Interviewer: The target is large ribosomal subunit protein uL11 from Sulfurimonas denitrificans: MAKKIMGYIKLQIEAGKATPAPPVGPALGQRGVNIMEFTKAFNEKTKDKMGFKVPVVITVFTDKSFTFVVKQPPASALLMHAAGLKGGSSNPLKNKVAKLTQAQLMEIVNRKIEDLNTDDKEAAAKTIAGSARSIGIEIVD

The starting binder is a nanobody, numbered sequentially rather than by an antibody scheme: QLQLVESGGGLVQAGGSMRLSCAASRNIDYYTVGWHRQAPGKQRELVAKIFLGIAFYADSVKGRFTISRDNTKNTVYLQMNSLKVEDTAVYYCAALSAKEEEPYWGQGTQVTVSS

Folding the sequences together gives this model.
Amino acid sequence: MAKKIMGYIKLQIEAGKATPAPPVGPALGQRGVNIMEFTKAFNEKTKDKMGFKVPVVITVFTDKSFTFVVKQPPASALLMHAAGLKGGSSNPLKNKVAKLTQAQLMEIVNRKIEDLNTDDKEAAAKTIAGSARSIGIEIVD
Amino acid sequence: QLQLVESGGGLVQAGGSMRLSCAASRNIDYYTVGWHRQAPGKQRELVAKIFLGIAFYADSVKGRFTISRDNTKNTVYLQMNSLKVEDTAVYYCAALSAKEEEPYWGQGTQVTVSS
């Protein structure tokens, strides 16, 4: 008999740094999920993404077991890192912080489209290009 | 602990081609991975780096070298074409996470370009 889903827990957690502290501990504890089991598994699975905050969706079953899926980091975080930025420009008209080519932008689009429920790469590219410009990244070519 | 192992170096004639590989011991999809080189008596210099398929090259190798990655194998490649004697160096793979200030380094592989 397949396991029955009791519910979902959606969090944003710093990769590699999940702890029993809030918001993780209370969210999992409310559902009877083993907090330490999750933090150990999450931290191992997200070692390659350290430095990014990642969305996670935890599926909780009626027997208190769980699975989870780690989503891609936010597009703005990926854009800032790709351009060599620690943070976006506070005034994009005054400070140009980096340039990306259209081809480089599409590499981020291709990564993010895995999380989207659309196949429309052109629409995704326009959205991510807008995010780039809003944080002071100029798209060239 | 991340380990990086370079391979593919050796002796090649000027004008020739060579491909270097850097195999990582675990997933490095979100690391910036770079190739550096150090010629005798010179400082180590960045040759190329890649993040999520976005590549940057030193001016001295643009148009001749291509960095790429195969995430299914946790491996980064450096394709070196039109090699020159001045490309002779020990080539090092380095991987840097978004959080860390210091990269993990491989042991290096010798590339020797003869005239």
């Amino acid at each position: 008999m397949a396991k029955k889903i009791m519910g979902y827990i959606k969090l944003q957690i710093e990769a590699g740094k999940a702890t029993p502290a809030p918001p993780v501990g209370p969210a999992l504890g409310q559902r009877g999920v083993n907090i330490m089991e999750f933090t150990k598994a999450f931290n191992e699975k997200t070692k390659d993404k350290m430095g990014f905050k990642v969305p996670v969706v935890i599926t909780v079953f009626t027997d208190k077991s769980f699975t989870f899926v780690v989503k891609q980091p936010p597009a703005s975080a990926l854009l800032m890192h790709a351009a060599g930025l620690k943070g976006g420009s506070s005034n994009p008209l005054k400070n140009k912080v980096a340039k990306l080519t259209q081809a480089q932008l599409m590499e981020i689009v291709n990564r993010k489209i895995e999380d989207l429920n659309t196949d429309d790469k052109e629409a995704a590219a326009k959205t991510i290009a807008g995010s780039a410009r809003s944080i002071g990244i100029e798209i060239v070519d | 602990q991340l380990q990086l192992v370079e391979s593919g170096g050796g002796l090649v004639q000027a004008g020739g081609s060579m491909r270097l590989s850097c195999a990582a011991s675990r997933n490095i999809d979100y690391y910036t991975v770079g190739w550096h080189r150090q010629a005798p008596g010179k400082q180590r210099e960045l040759v190329a780096k890649i993040f999520l398929g976005i590549a940057f090259y030193a001016d001295s190798v643009k148009g001749r070298f291509t960095i790429s990655r195969d995430n299914t194998k946790n491996t980064v490649y450096l394709q070196m074409n039109s090699l020159k004697v001045e490309d002779t160096a020990v080539y090092y793979c380095a991987a840097l996470s978004a959080k860390e200030e210091e990269p993990y380094w491989g042991q290096g592989t010798q590339v020797t370009v003869s005239s």

Where does it sit?

Designer: In CDR1, Tyr30 nestles among target Asp48, Lys49, Phe52, Pro73, Leu78 and Arg111. CDR2 lies against the target's helices, while CDR3 meets its loop around Met50. Every outcome here reflects a computed view of the structure, and neither structures nor outcomes are lab measurements.

Interviewer: Should I28K, Y30D and L52E go into affinity maturation?

Designer: No; they are predicted to undermine binding severely. No reliable pose remains. Binder Tyr30 and Leu52 both touched target Leu78, so charges may suit that greasy patch poorly, though no change is isolated.

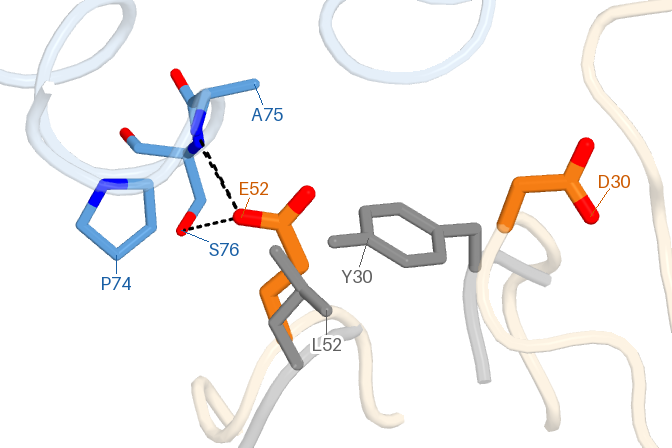
Y30D and L52E near target Pro74, Ala75 and Ser76, with the old binder overlaid on the new pose, old side chains gray, new ones orange and target residues blue. These views use one predicted model apiece and draw its polar contacts as dashes; the discussion ignores those that don't recur across predictions.

Interviewer: Could D29Q, Y30K and K99F boost binding?

Designer: No, predicted binding falls sharply. The mutant cannot be placed with confidence. Losing the binder's Tyr30 ring and Asp29's salt bridge to target Arg111 may both contribute.

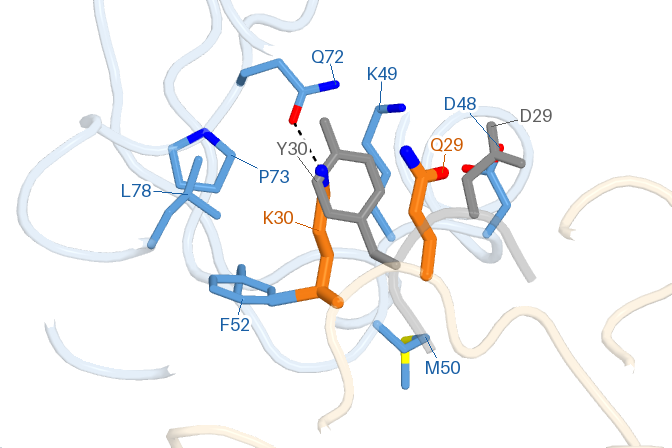
Y30K and D29Q near target Asp48, Phe52, Pro73 and Leu78.

Interviewer: Would you expect G53S, F56N and K99N to loosen the hold?

Designer: No, the modelled hold is about unchanged. Binder Ser53 and Asn99 hydrogen-bond to target Glu107 and Glu14 respectively, but lost packing elsewhere may offset that. The start remains the parent sequence.

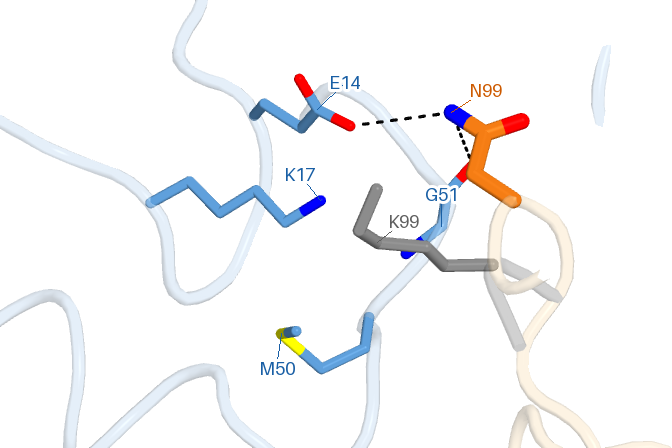
K99N with target Glu14, Lys17, Met50 and Gly51.

Interviewer: Should K99V go forward?

Designer: Yes; it boosts predicted binding greatly and joins the parent sequence. In CDR3, Lys99 sat near the target's likewise positive Lys17, whereas valine rests against target Glu14 and Phe52. Relieving repulsion may help, and a compact nonpolar side chain appears to fit well.

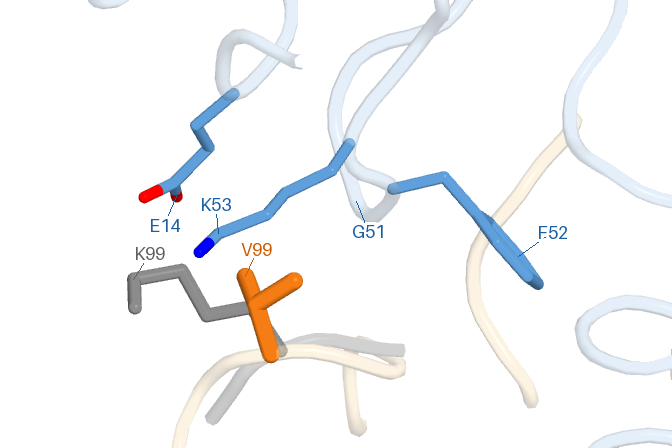
K99V with target Glu14, Gly51, Phe52 and Lys53, the old binder overlaid on the new pose.

Interviewer: Could L52E and A98L strengthen binding?

Designer: No, computed binding drops steeply. No dependable pose emerges. Binder Ala98 fitted against target Phe52 and His81 and made a backbone hydrogen bond to Gly51. Leucine may crowd that spot, though the new CDR2 charge could also be responsible.

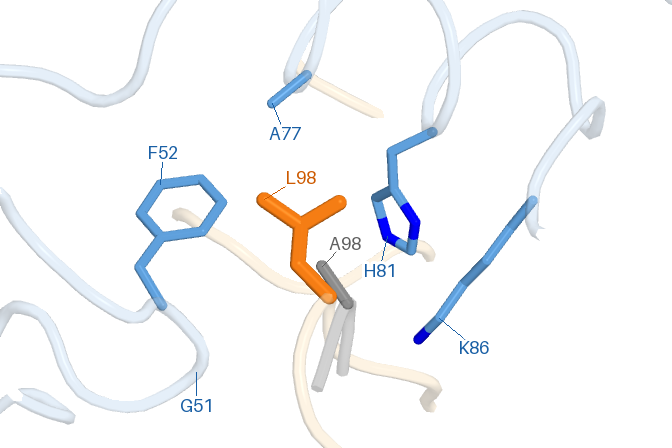
A98L with target Gly51, Phe52 and His81.

Interviewer: Would A55P and S97G loosen the hold?

Designer: No, they are predicted to tighten it, and both are kept. Binder Gly97 only grazes target Gly51, where serine packed, while binder Val99 gains a backbone hydrogen bond to that residue. Glycine may let CDR3 settle. Pro55 makes no lasting contact, but could help shape CDR2.

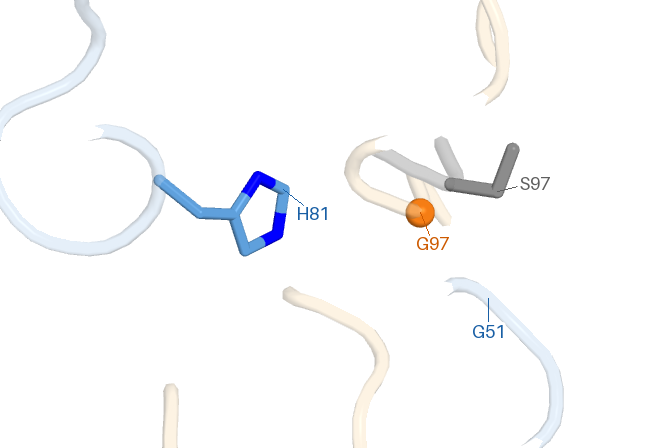
S97G with target Gly51 and His81.

Interviewer: Should I28V, G53S and P55T be included?

Designer: Optional; predicted binding seems unaffected, so the parent sequence stays. Binder Ser53 now meets target Glu107, Thr55 brushes target Gln104, and position 28 still has no steady partner.

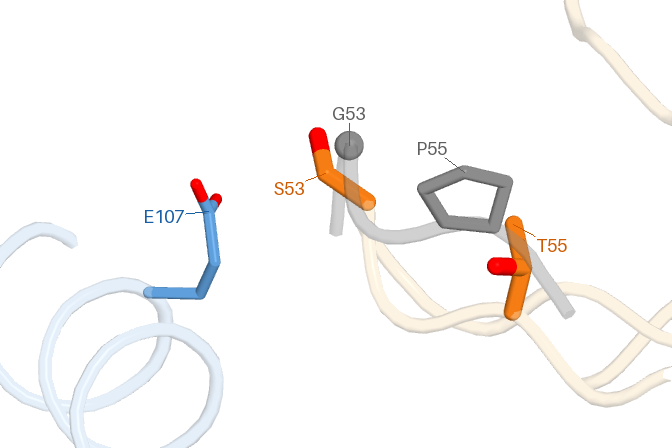
G53S and P55T with target Glu107.

Interviewer: Could R26F and Y30F improve affinity?

Designer: No, modelled affinity stays about level, and neither is kept. Binder Phe26 scarcely reaches target Met50, which arginine lay against. Phe30 loses the hydrogen bond to target Gln72 but preserves the packing, suggesting that the ring matters more than the hydroxyl.

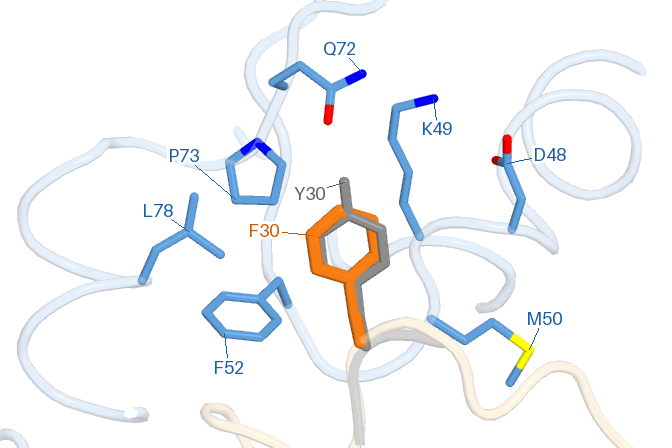
Y30F with target Lys49, Phe52, Gln72, Pro73 and Leu78.

Interviewer: Would D29E, V99D and E101D weaken the grip?

Designer: Yes, the predicted grip is far weaker. Yet the new residues form salt bridges with target Arg111, Lys17 and Lys94 respectively. Binder Asp99 gives up valine's packing against target Glu14 and Phe52 and its backbone bond to Gly51, which may outweigh them.

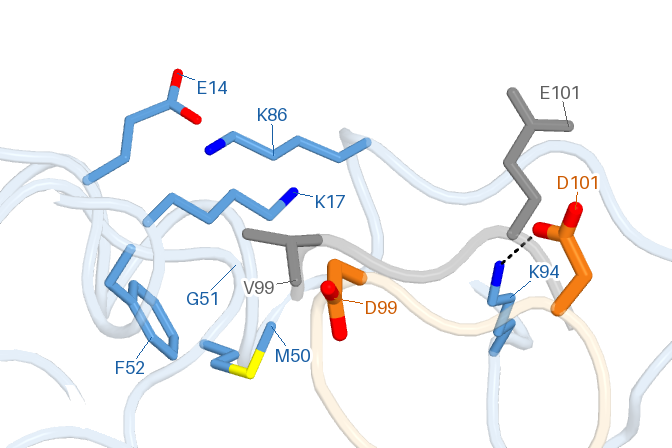
V99D and E101D with target Glu14, Lys17, Phe52 and Lys94.

Interviewer: Should D29E, G53S and F56N go forward?

Designer: Yes; predicted binding improves, and all enter the parent sequence. Binder Asp29 had only skimmed target Asp48, whereas the longer glutamate forms a salt bridge with target Arg111. Ser53 and Asn56 lightly touch target Glu107 and Gln104. The bridge is a plausible contributor, but its effect is not isolated.

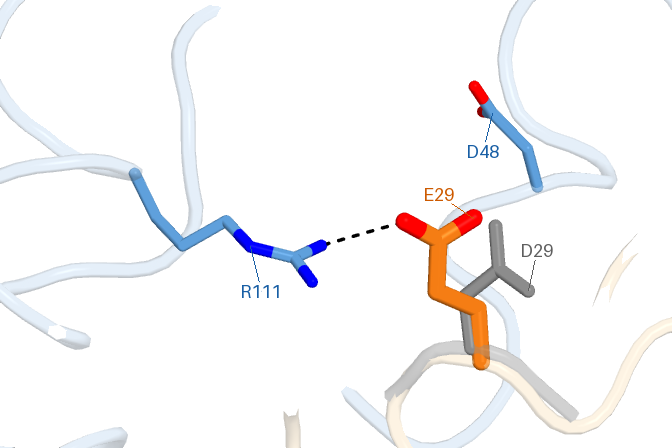
D29E with target Asp48 and Arg111.

Interviewer: Could L52S boost binding?

Designer: No, it is expected to reduce binding. Binder Leu52 lay against target Glu107 and Arg111. Serine hydrogen-bonds to both, but that packing goes, as does binder Glu29's salt bridge. These charged residues have carbon-rich stems, which seem to prefer a nonpolar neighbor.

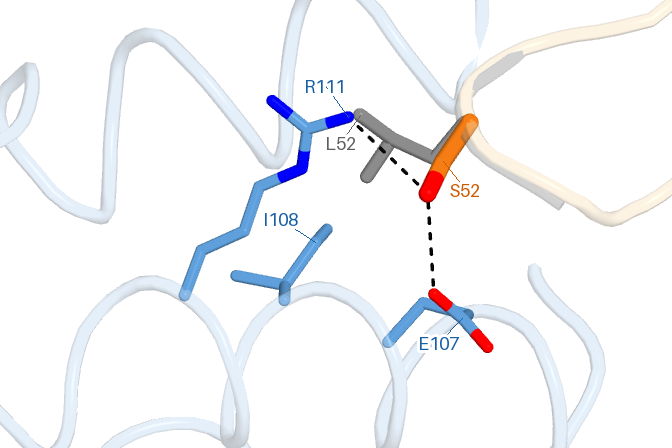
L52S with target Glu107, Ile108 and Arg111.

Interviewer: Would you expect S53G, N56F and V99K to loosen the hold?

Designer: Yes, the modelled hold loosens greatly. With these reversions the pose shifts, and binder Lys99 again approaches target Lys17, losing valine's contacts with target Glu14 and Phe52. That mirrors K99V, although the CDR2 changes may contribute.

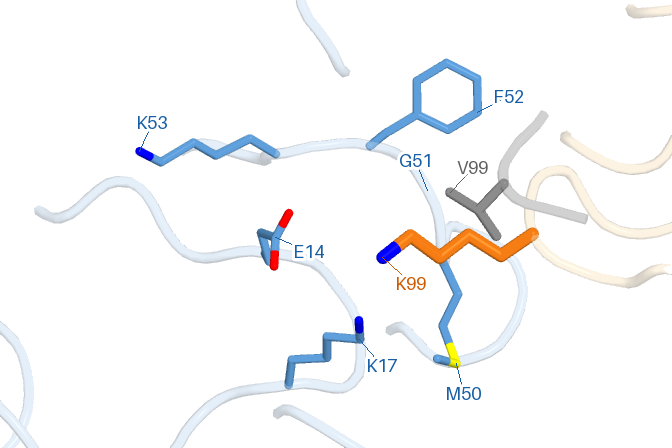
V99K with target Glu14, Lys17, Met50 and Phe52.

Interviewer: Should I28F, V99N and E101D be adopted?

Designer: No; predicted binding suffers badly. Binder Asn99 touches target Lys53 in place of Glu14, Gly51 and Phe52. The binder's Phe28 finds no stable contact and Asp101 only faint ones, so they appear to offer little in return.

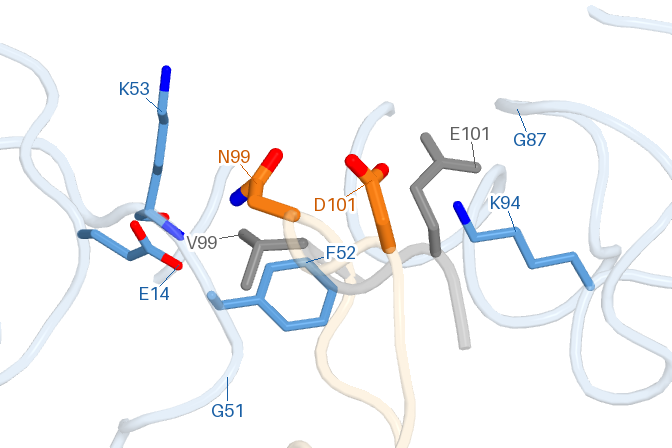
V99N and E101D with target Glu14, Phe52, Lys53 and Lys94.

Interviewer: Could V99N alone raise affinity?

Designer: No, computed affinity falls sharply. Asparagine keeps the backbone bond to target Gly51 and contact with Phe52, but stops packing against Glu14 and Gly51. Since it is neutral too, valine's advantage probably involves nonpolar fit as well as the absence of charge.

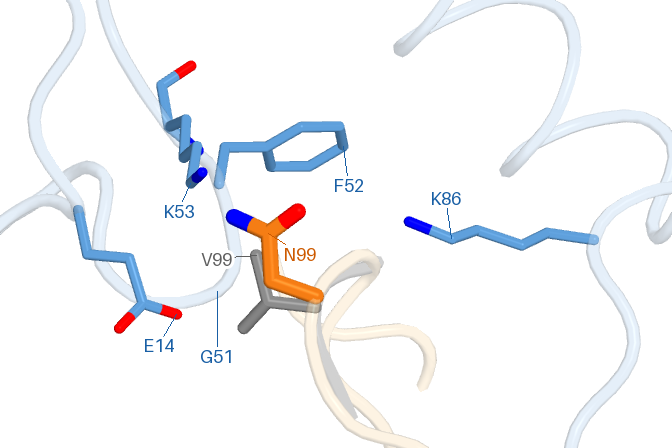
V99N with target Glu14, Gly51 and Phe52.

Interviewer: Would R26Y, E29H and L52Q loosen the grip?

Designer: Yes, the predicted grip is much looser. Binder Tyr26 still meets target Met50. His29 and Gln52 both hydrogen-bond to target Arg111, which may be a poor exchange for a salt bridge and leucine's packing.

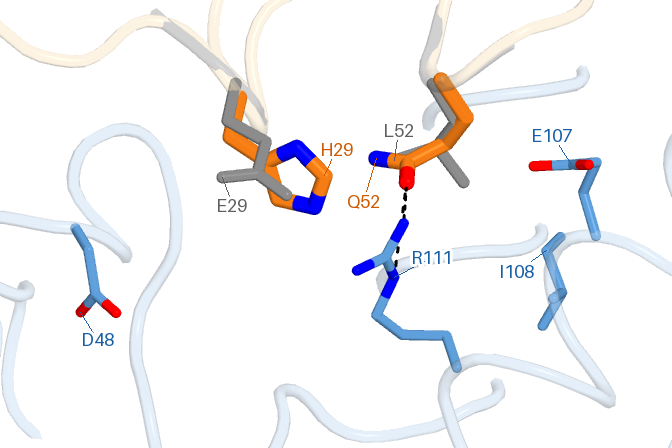
L52Q and E29H with target Asp48, Glu107 and Arg111.

Interviewer: Should E29Q and F51V go into affinity maturation?

Designer: No; they are predicted to undermine binding. Binder Gln29 trades the bridge to target Arg111 for a hydrogen bond to target Asp48's backbone. The smaller Val51 retains target Ala82 but no longer reaches target Phe52 or His81. Either loss could matter.

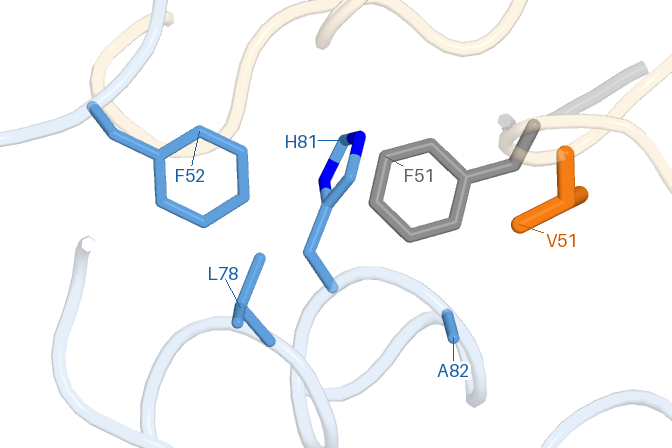
F51V with target Phe52, His81 and Ala82.

Interviewer: Could N56T, G97T and V99T strengthen binding?

Designer: No, modelled binding is far weaker. The binder shifts, with Thr56 meeting target Asn95, and both Thr97 and Thr99 lying against target Met50. Valine's contacts disappear. Threonine has a similar shape, so its polarity at 99 may be unwelcome, as may its added bulk at 97.

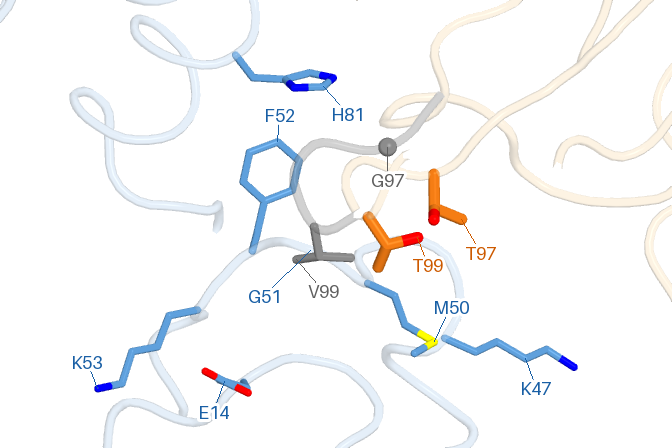
V99T and G97T with target Glu14, Met50, Gly51 and Phe52.

Interviewer: Which design comes out best?

Designer: The one carrying D29E, G53S, A55P, F56N, S97G and K99V. Its interface is confidently modelled, and it is predicted to bind far better than the start: QLQLVESGGGLVQAGGSMRLSCAASRNIEYYTVGWHRQAPGKQRELVAKIFLSIPNYADSVKGRFTISRDNTKNTVYLQMNSLKVEDTAVYYCAALGAVEEEPYWGQGTQVTVSS

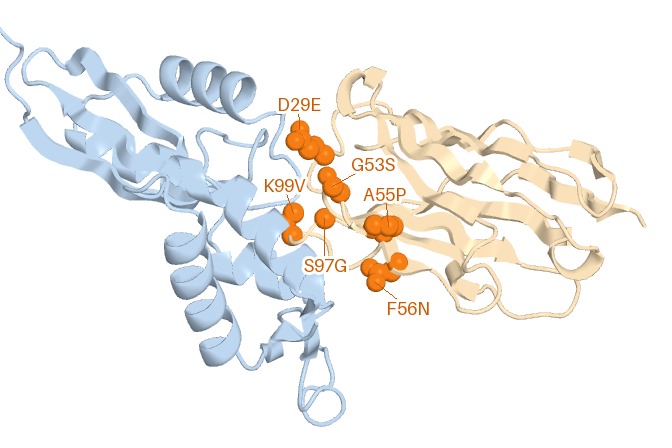
The final complex, with the target pale blue, the binder pale orange and side chains that differ from the start as orange spheres.

Interviewer: What does this target want from a binder?

Designer: The predictions most clearly favor nonpolar side chains at two binder positions: valine at 99, against target Glu14, Gly51 and Phe52, and leucine at 52, against target Glu107 and Arg111.

Less directly, combined changes support aromatic rings at binder positions 30 and 51, glutamate at 29 to pair with target Arg111, and small residues at 97 and 98, where CDR3 runs along target Gly51.

The predictions disfavor charged or polar residues at binder positions 52 and 99, and charge at 30. On this surface, new hydrogen bonds and salt bridges seldom appear to repay lost packing.